Changing a nanobody against ribosomal silencing factor RsfS

The target is RsfS from a Deltaproteobacteria bacterium: MRSKMADKSGAARGGAVKGRLTARKKALLAVAAGKADKAGEPVAFKVGELVDYTEYFVVMHGESTVQVQAMVEDLLKIIARAGGRVLGVEGRTENRWVVIDWGDVIIHIFLRELREFYELEKLWADAPRLKIPHSG

The starting nanobody and first baseline, numbered sequentially along its chain, is: DVQLVESGGGLVQPGGSLRLSCAASGDISSIFGMGWYRQAPGKQRELVATIYMLGIINYADSVKGRFTISRDNAKNTVYLQMNSLRPEDTAVYYCNAIDLRRSGRMTDYWGQGTLVTVSS

Structure prediction before any mutation:
Amino acid sequence: MRSKMADKSGAARGGAVKGRLTARKKALLAVAAGKADKAGEPVAFKVGELVDYTEYFVVMHGESTVQVQAMVEDLLKIIARAGGRVLGVEGRTENRWVVIDWGDVIIHIFLRELREFYELEKLWADAPRLKIPHSG
Amino acid sequence: DVQLVESGGGLVQPGGSLRLSCAASGDISSIFGMGWYRQAPGKQRELVATIYMLGIINYADSVKGRFTISRDNAKNTVYLQMNSLRPEDTAVYYCNAIDLRRSGRMTDYWGQGTLVTVSS
Repeated sequence: MRSKMADKSGAARGGAVKGRLTARKKALLAVAAGKADKAGEPVAFKVGELVDYTEYFVVMHGESTVQVQAMVEDLLKIIARAGGRVLGVEGRTENRWVVIDWGDVIIHIFLRELREFYELEKLWADAPRLKIPHSG
Repeated sequence: DVQLVESGGGLVQPGGSLRLSCAASGDISSIFGMGWYRQAPGKQRELVATIYMLGIINYADSVKGRFTISRDNAKNTVYLQMNSLRPEDTAVYYCNAIDLRRSGRMTDYWGQGTLVTVSS
């Protein structure tokens, strides 16, 4: 969300923004949610210096459309609990390649074979990866 | 199942402090996050603070800067340090645990609640 300087929603958004997670924390929360659902190879690319429409890309995969569906459902609930609102979700009807637009974080959840086929990550091979803390 | 036991509520004057505790026991290996919600009379239960896996913490705007959530993994206990308390913080505070034991079927566990009254 981008607000105009004199906009009342900017003031309300500004007050709400004080409680908001940073883009880095949002990316880590998406990774954590995926890990809890046994996501394959979750990674986060820091792209804010490379593009101007987002700060992080998160990429991960499931082994089946059922697992992808569960990963998407859990992540959307976790985003809502965190007080966030997604700007869009695409691919949810088939759960083969789902994109969740959380504004300054964009999350790609693939079936494994589609992740390998499209190789979307090659576009960001030179982007720094976010260091993912050990949770144990 | 997961059992949550809260403690630390009470009566306090505006500007005062309280520390809430929530001890978790049982099958806690699949807990994704733990935290606190509150419910004031006649209002809906609302988020106060949650600490998630990987140490990610989220606060409600109304308590940010005044409340601090922390976790003691050795004791499986989550704490809420509440400073600069206001009458508007008066509520029953519930401990919550988010369980992802079954992917796609996120489950909540709740404690019984502990009353916090802030009164001048």

Every structure and binding outcome here comes from prediction, and none is measured.

Is a nanobody with S to T at position 103 and G to W at position 104 expected to keep, gain or lose binding? Prediction: a large loss. In CDR3 of the baseline, S103 hydrogen-bonds to target D37, and the backbone of G104 to target D74. The mutant has no reliable docked structure. Tryptophan may not fit where glycine brings the backbone so close, but the two changes cannot be separated.

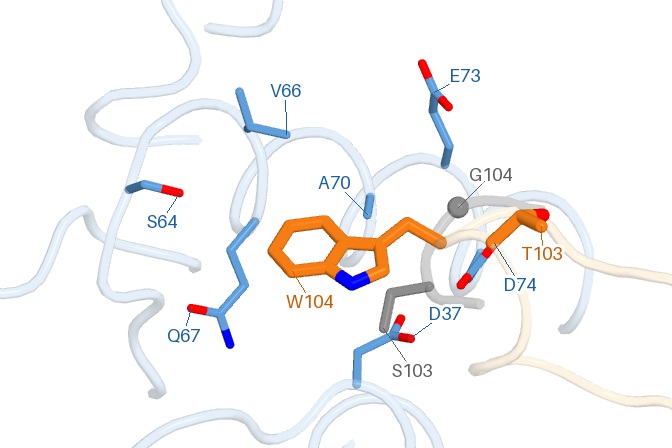
S to T at position 103 and G to W at 104 near target D37 and D74, with old side chains gray, new ones orange and target residues blue. The close-ups each come from a single predicted structure, whose polar contacts are dashed; the text follows the consensus of the predictions, so the two can differ.

Are L to M at position 54, N to W at 96, R to T at 105 and M to D at 106 predicted to be tolerated without loss of affinity? Prediction: no, much affinity is lost. Binder L54 in CDR2 rests on target A32, while N96 and R105 in CDR3 only graze the target. Binder M106 lies across target K77, I78 and R81, a contact that a short, charged aspartate probably cannot replace. No dependable complex emerges to single out a cause.

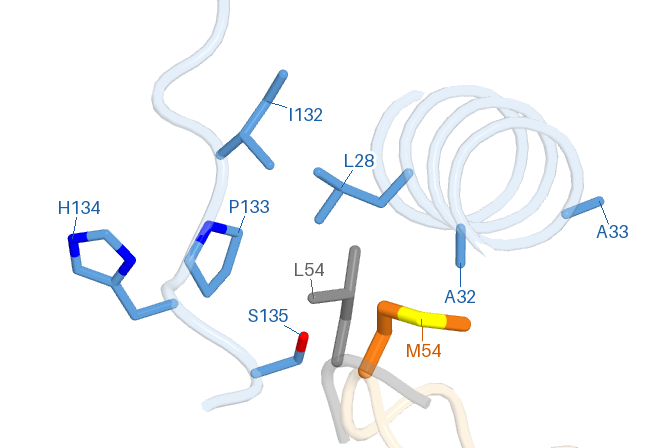
L to M at position 54, overlaid on the baseline pose near target L28 and A32.

Gain, loss or no change from F to R at position 32, Y to L at 52, I to F at 98 and G to S at 104? Prediction: loss. Binder F32 in CDR1 covers a nonpolar patch of target L29, A32, A33, A36 and I78, where arginine finds no lasting hold. Binder S104 also loses touch, and the nanobody shifts. Its residue 52 moves from target L29 to R81 and A82, while F98 adds I78 to its R81 contact. The new contacts apparently do not repay those lost.

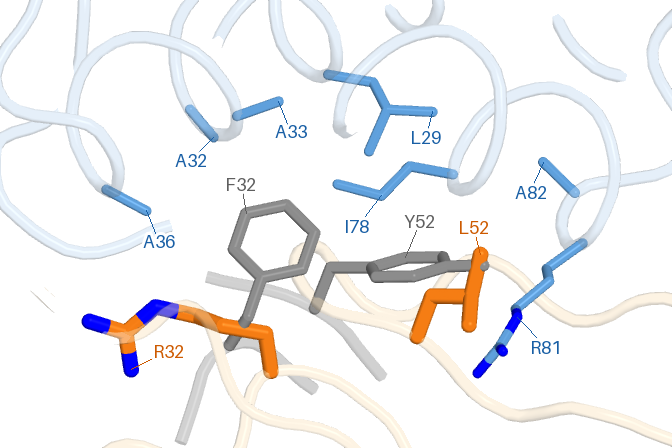
F to R at position 32 and Y to L at 52, with target L29, A32, I78 and R81.

Should we expect M to N at position 53 and N to T at 58 to keep, raise or lower binding? Prediction: likely to gain binding, so this mutant becomes the baseline. Binder residue 53 only brushes the target before and after. Binder T58 gives up a hydrogen bond to the backbone of target A82 but lies against it and L21, and binder I56 and K64 reach target K25 and G19. Closer CDR2 packing may help, though neither change is isolated.

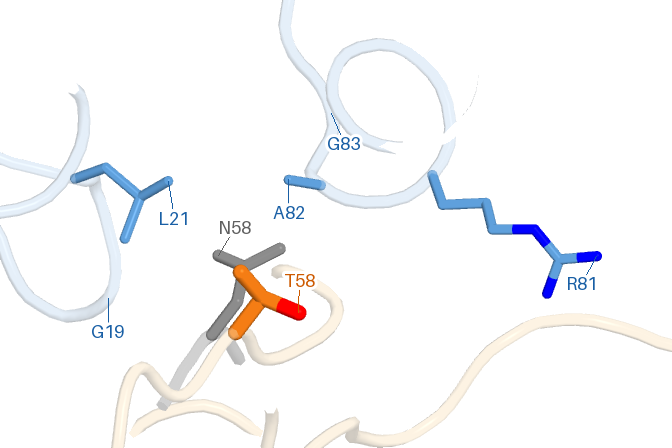
N to T at position 58 beside target L21 and A82.

Does predicted affinity survive I to M at position 56, L to M at 100, S to K at 103 and M to L at 106? Prediction: no, it falls sharply. Binder M56 trades target K25 for L29, M100 adds target I78, and K103 hydrogen-bonds to the backbone of target D37. Binder L106 keeps target K77 and I78 but lets go of D74 and R81. That shorter reach may matter, yet the contacts do not clearly explain so large a drop.

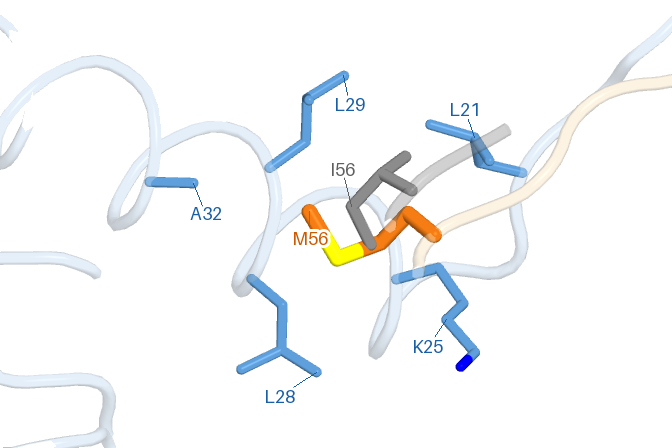
I to M at position 56 near target K25, L28 and L29.

Is it gain, loss or no change for F to R at position 32, I to A at 56, L to I at 100 and G to A at 104? Prediction: a large loss, with no trustworthy placement on the target. The mutant puts a charge at the nonpolar patch, trims the side chain resting on target K25 and L28, and alters both residues 100 and 104 beside target D74. Any of these could contribute.

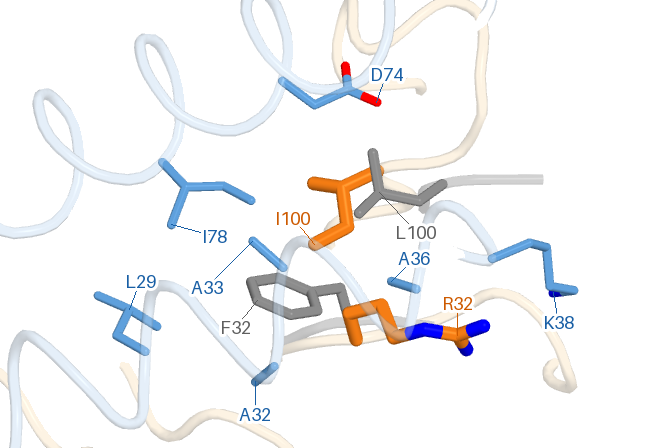
F to R at position 32 and L to I at 100, overlaid on the baseline pose near target A36, D74 and I78.

What is expected of T to D at position 58 alone: binding kept, gained or lost? Prediction: a large gain, and the change is carried forward. Binder T58 lies against target L21 and A82. Aspartate keeps L21 and forms a salt bridge with R20 in the same target loop, and binder N96 gains a hydrogen bond to target R81. Pairing opposite charges is the likeliest source of the improvement.

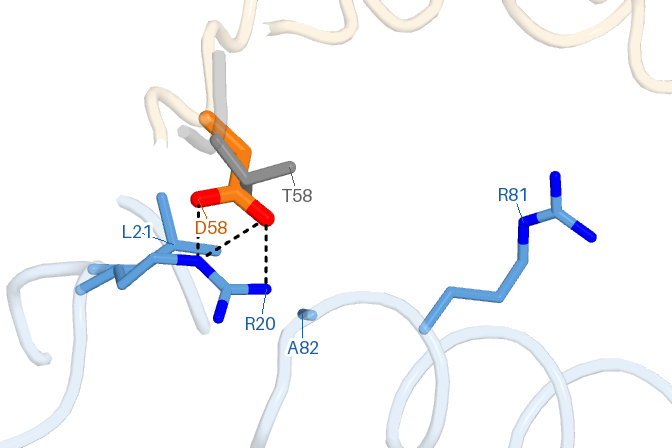
T to D at position 58 beside target R20 and L21.

Are F to L at position 32 and S to W at 103 tolerated without loss of modelled affinity? Prediction: yes, it is about unchanged, and the baseline stands. Binder L32 misses target L29 but covers the rest of the nonpolar patch. Binder W103 replaces the hydrogen bond to target D37 with packing against D37, K38, Q67 and A70. Position 103 seems to have room for bulk, though the two effects could offset each other.

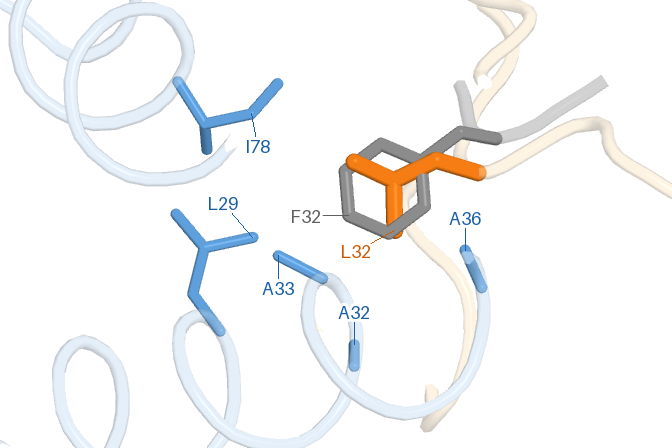
F to L at position 32 against target L29, A32, A33, A36 and I78.

Gain, loss or no change from G to D at position 55, L to M at 100, R to K at 101 and S to P at 103? Prediction: gain, and all four enter the baseline. Binder residues 55 and 101 make no persistent contact in either form. Binder M100 extends from target D74 to A36 and I78, and P103 leans on target D37 without a hydrogen bond. Methionine may fill out the nonpolar patch and proline may stiffen CDR3, but neither is tested alone, and M100 also appears in an earlier losing mutant.

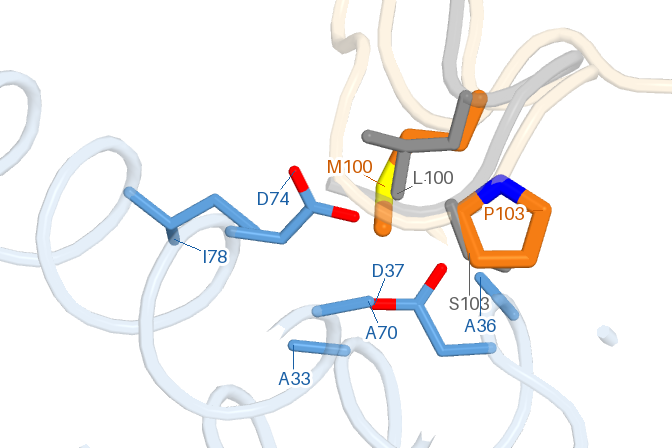
L to M at position 100 and S to P at 103, near target A36, D37, D74 and I78.

Is F to N at position 32 expected to keep, gain or lose binding? Prediction: likely to lose a great deal. Of the patch that phenylalanine covers, asparagine touches only target A36. A small polar amide probably leaves the leucine, isoleucine and alanine surface poorly covered, and here no other change shares the responsibility.

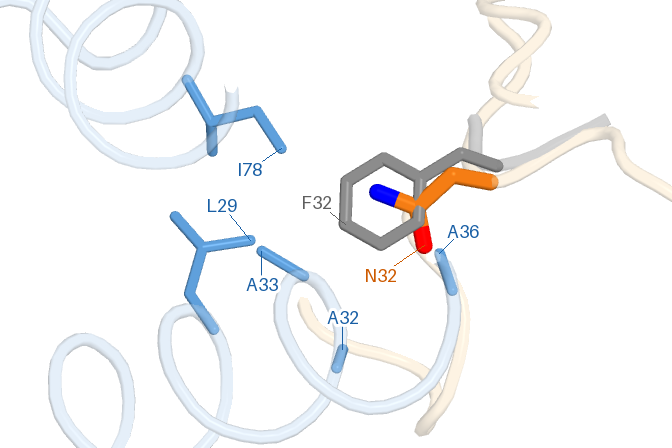
F to N at position 32 facing target L29, A36 and I78.

Is N to D at position 53 tolerated without loss of predicted affinity? Prediction: yes, with affinity about the same, so N53 stays. In the current baseline, binder N53 hydrogen-bonds to the backbone of G136 at the target's C-terminal end. Aspartate loses that bond and just skims target A32. The bond therefore seems to be worth little, perhaps because chain ends tend to be mobile.

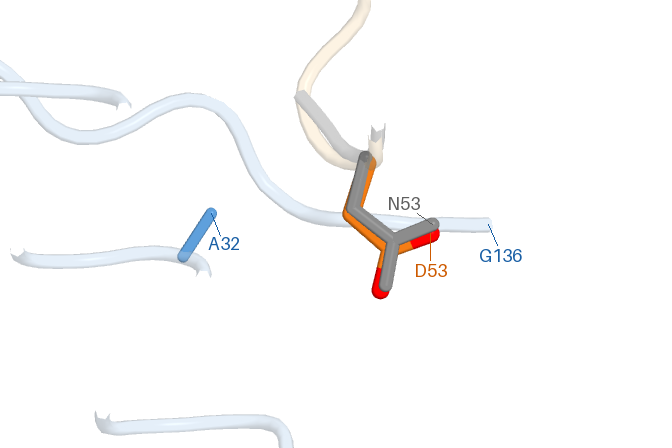
N to D at position 53 near target A32 and G136.

Gain, loss or no change from F to D at position 32? Prediction: a large loss, and no convincing complex forms. Aspartate removes the ring that spans target L29 to I78 and offers a charge in its place. Burying a carboxylate on nonpolar side chains means stripping away water with no partner in return, which plausibly explains the result.

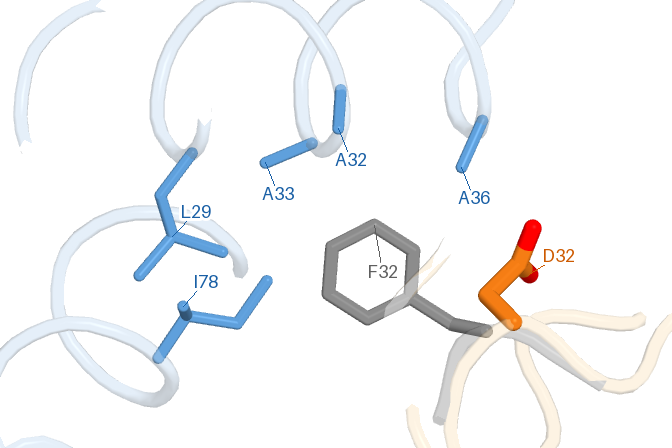
F to D at position 32 near target L29, A32 and I78.

Would F to L at position 32, on its own, be expected to keep, gain or lose binding? Prediction: likely to keep it, and the baseline is retained. Leucine touches less of the patch but holds target A32 and I78, while binder M100 slips off target I78 and P103 off target D37. Set beside asparagine and aspartate, this suggests that the site needs a sizeable hydrophobic group, which need not be aromatic.

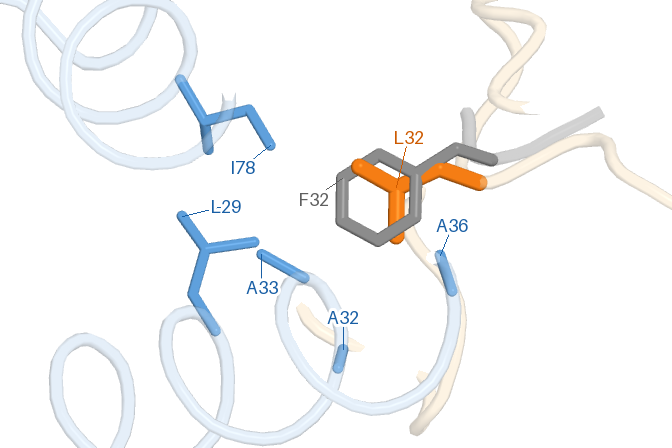
F to L at position 32 beside target A32 and I78.

Can the nanobody take F to Y at position 32 and P to N at 103 without losing predicted affinity? Prediction: no, the loss is large. Binder Y32 covers most of the patch and hydrogen-bonds to the backbone of target L29. Binder N103, however, leaves target D37, and G104 loses its backbone bond to target D74. Either a hydroxyl in a nonpolar site or a loosened CDR3 could be at fault.

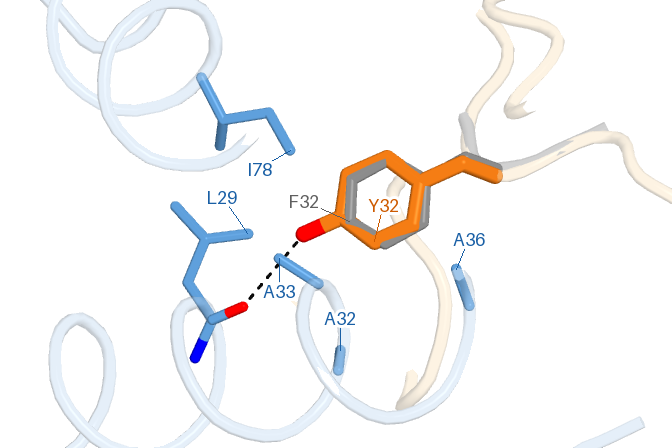
F to Y at position 32 against target L29, A32, A33 and I78.

Does G to L at position 104 bring gain, loss or no change? Prediction: loss. The backbone hydrogen bond to target D74 disappears, leucine makes no stable contact of its own, and binder P103 comes away from target D37. Glycine probably allows a close approach or backbone shape that side chains hinder. This also fits the losing mutants that carry tryptophan, serine or alanine here.

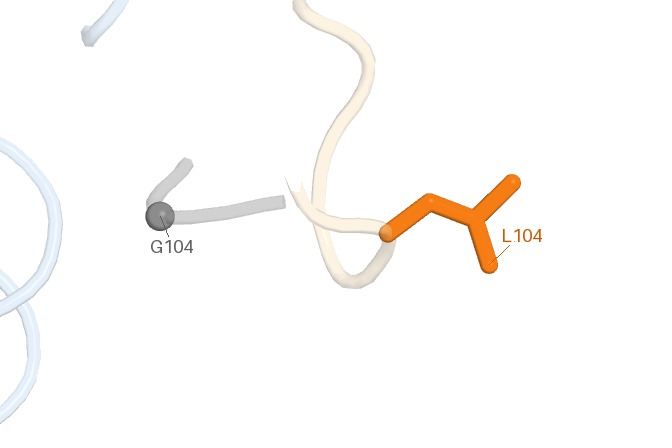
G to L at position 104, with the baseline nanobody overlaid on the new pose and no target residue near enough to draw.

Is binding expected to hold, rise or fall with I to A at position 56 and M to Y at 106? Prediction: likely to fall steeply, with no credible binding geometry. Alanine is too short to replace binder I56 against target K25, L28 and L29. Tyrosine puts a rigid ring where flexible M106 lies along target K77 and I78. A gap at one site or crowding at the other could account for it.

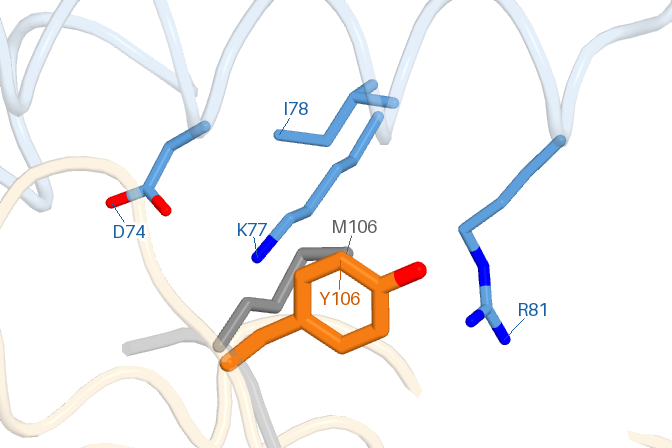
M to Y at position 106, overlaid on the baseline pose near target K77, I78 and R81.

Are F to L at position 32, N to F at 96, I to V at 98 and M to F at 106 predicted to be tolerated? Prediction: no, much affinity is lost. Binder V98 and F106 both touch target R81, but F96 cannot hydrogen-bond to it as asparagine does, and the bond from framework Y37 goes too. Since L32 alone is tolerated, suspicion falls on the CDR3 changes, possibly through the loss of these polar partners for R81.

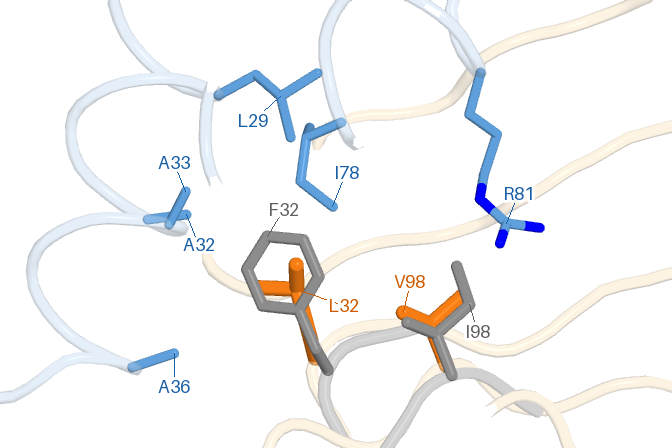
F to L at position 32 and I to V at 98, with target A32, I78 and R81.

Gain, loss or no change from L to P at position 54 and M to P at 100? Prediction: loss. Binder P54 keeps target P133 but leaves A32 and G136, and P100 has only glancing contacts where methionine reaches target A36, D74 and I78. New hydrogen bonds form to target D74 and R81, though binder Y37 loses its own. Reduced nonpolar packing, or backbone strain from proline, probably outweighs them.

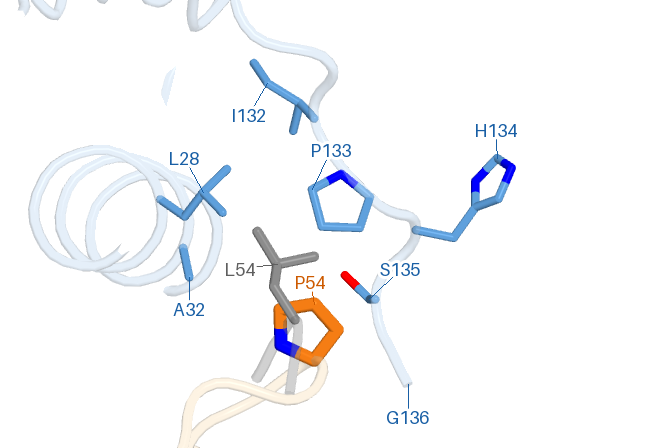
L to P at position 54 near target A32, P133 and G136.

The best design overall carries N53, D55, D58, M100, K101 and P103. It has a confidently modelled interface and is predicted to bind far better than the starting nanobody.

Its sequence is: DVQLVESGGGLVQPGGSLRLSCAASGDISSIFGMGWYRQAPGKQRELVATIYNLDIIDYADSVKGRFTISRDNAKNTVYLQMNSLRPEDTAVYYCNAIDMKRPGRMTDYWGQGTLVTVSS

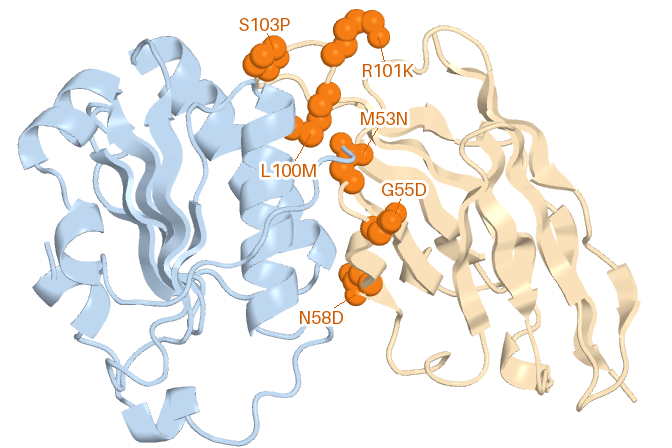
The whole final complex, with the target pale blue, the nanobody pale orange and side chains that differ from the start as orange spheres.

The predictions favor a hydrophobic center with matched polar groups around it. Binder position 32 needs phenylalanine or leucine on the patch around target A32 and I78. Aspartate at binder position 58, paired with target R20, gives the clearest single gain, and glycine at 104 preserves the backbone bond to target D74. With less certainty, because they change only in combination, the predictions favor nonpolar L54, I56, M100 and M106 against the target's helices, and N96 joining the binder's Y37 and D108 around target R81. Binder position 53 accepts asparagine or aspartate, and 103 can hold serine, proline or tryptophan in suitable company. Avoid polar or charged residues at 32 and side chains at 104, be wary of shrinking 56 or replacing methionine at 106, and do not count on an extra hydrogen bond to repay lost packing.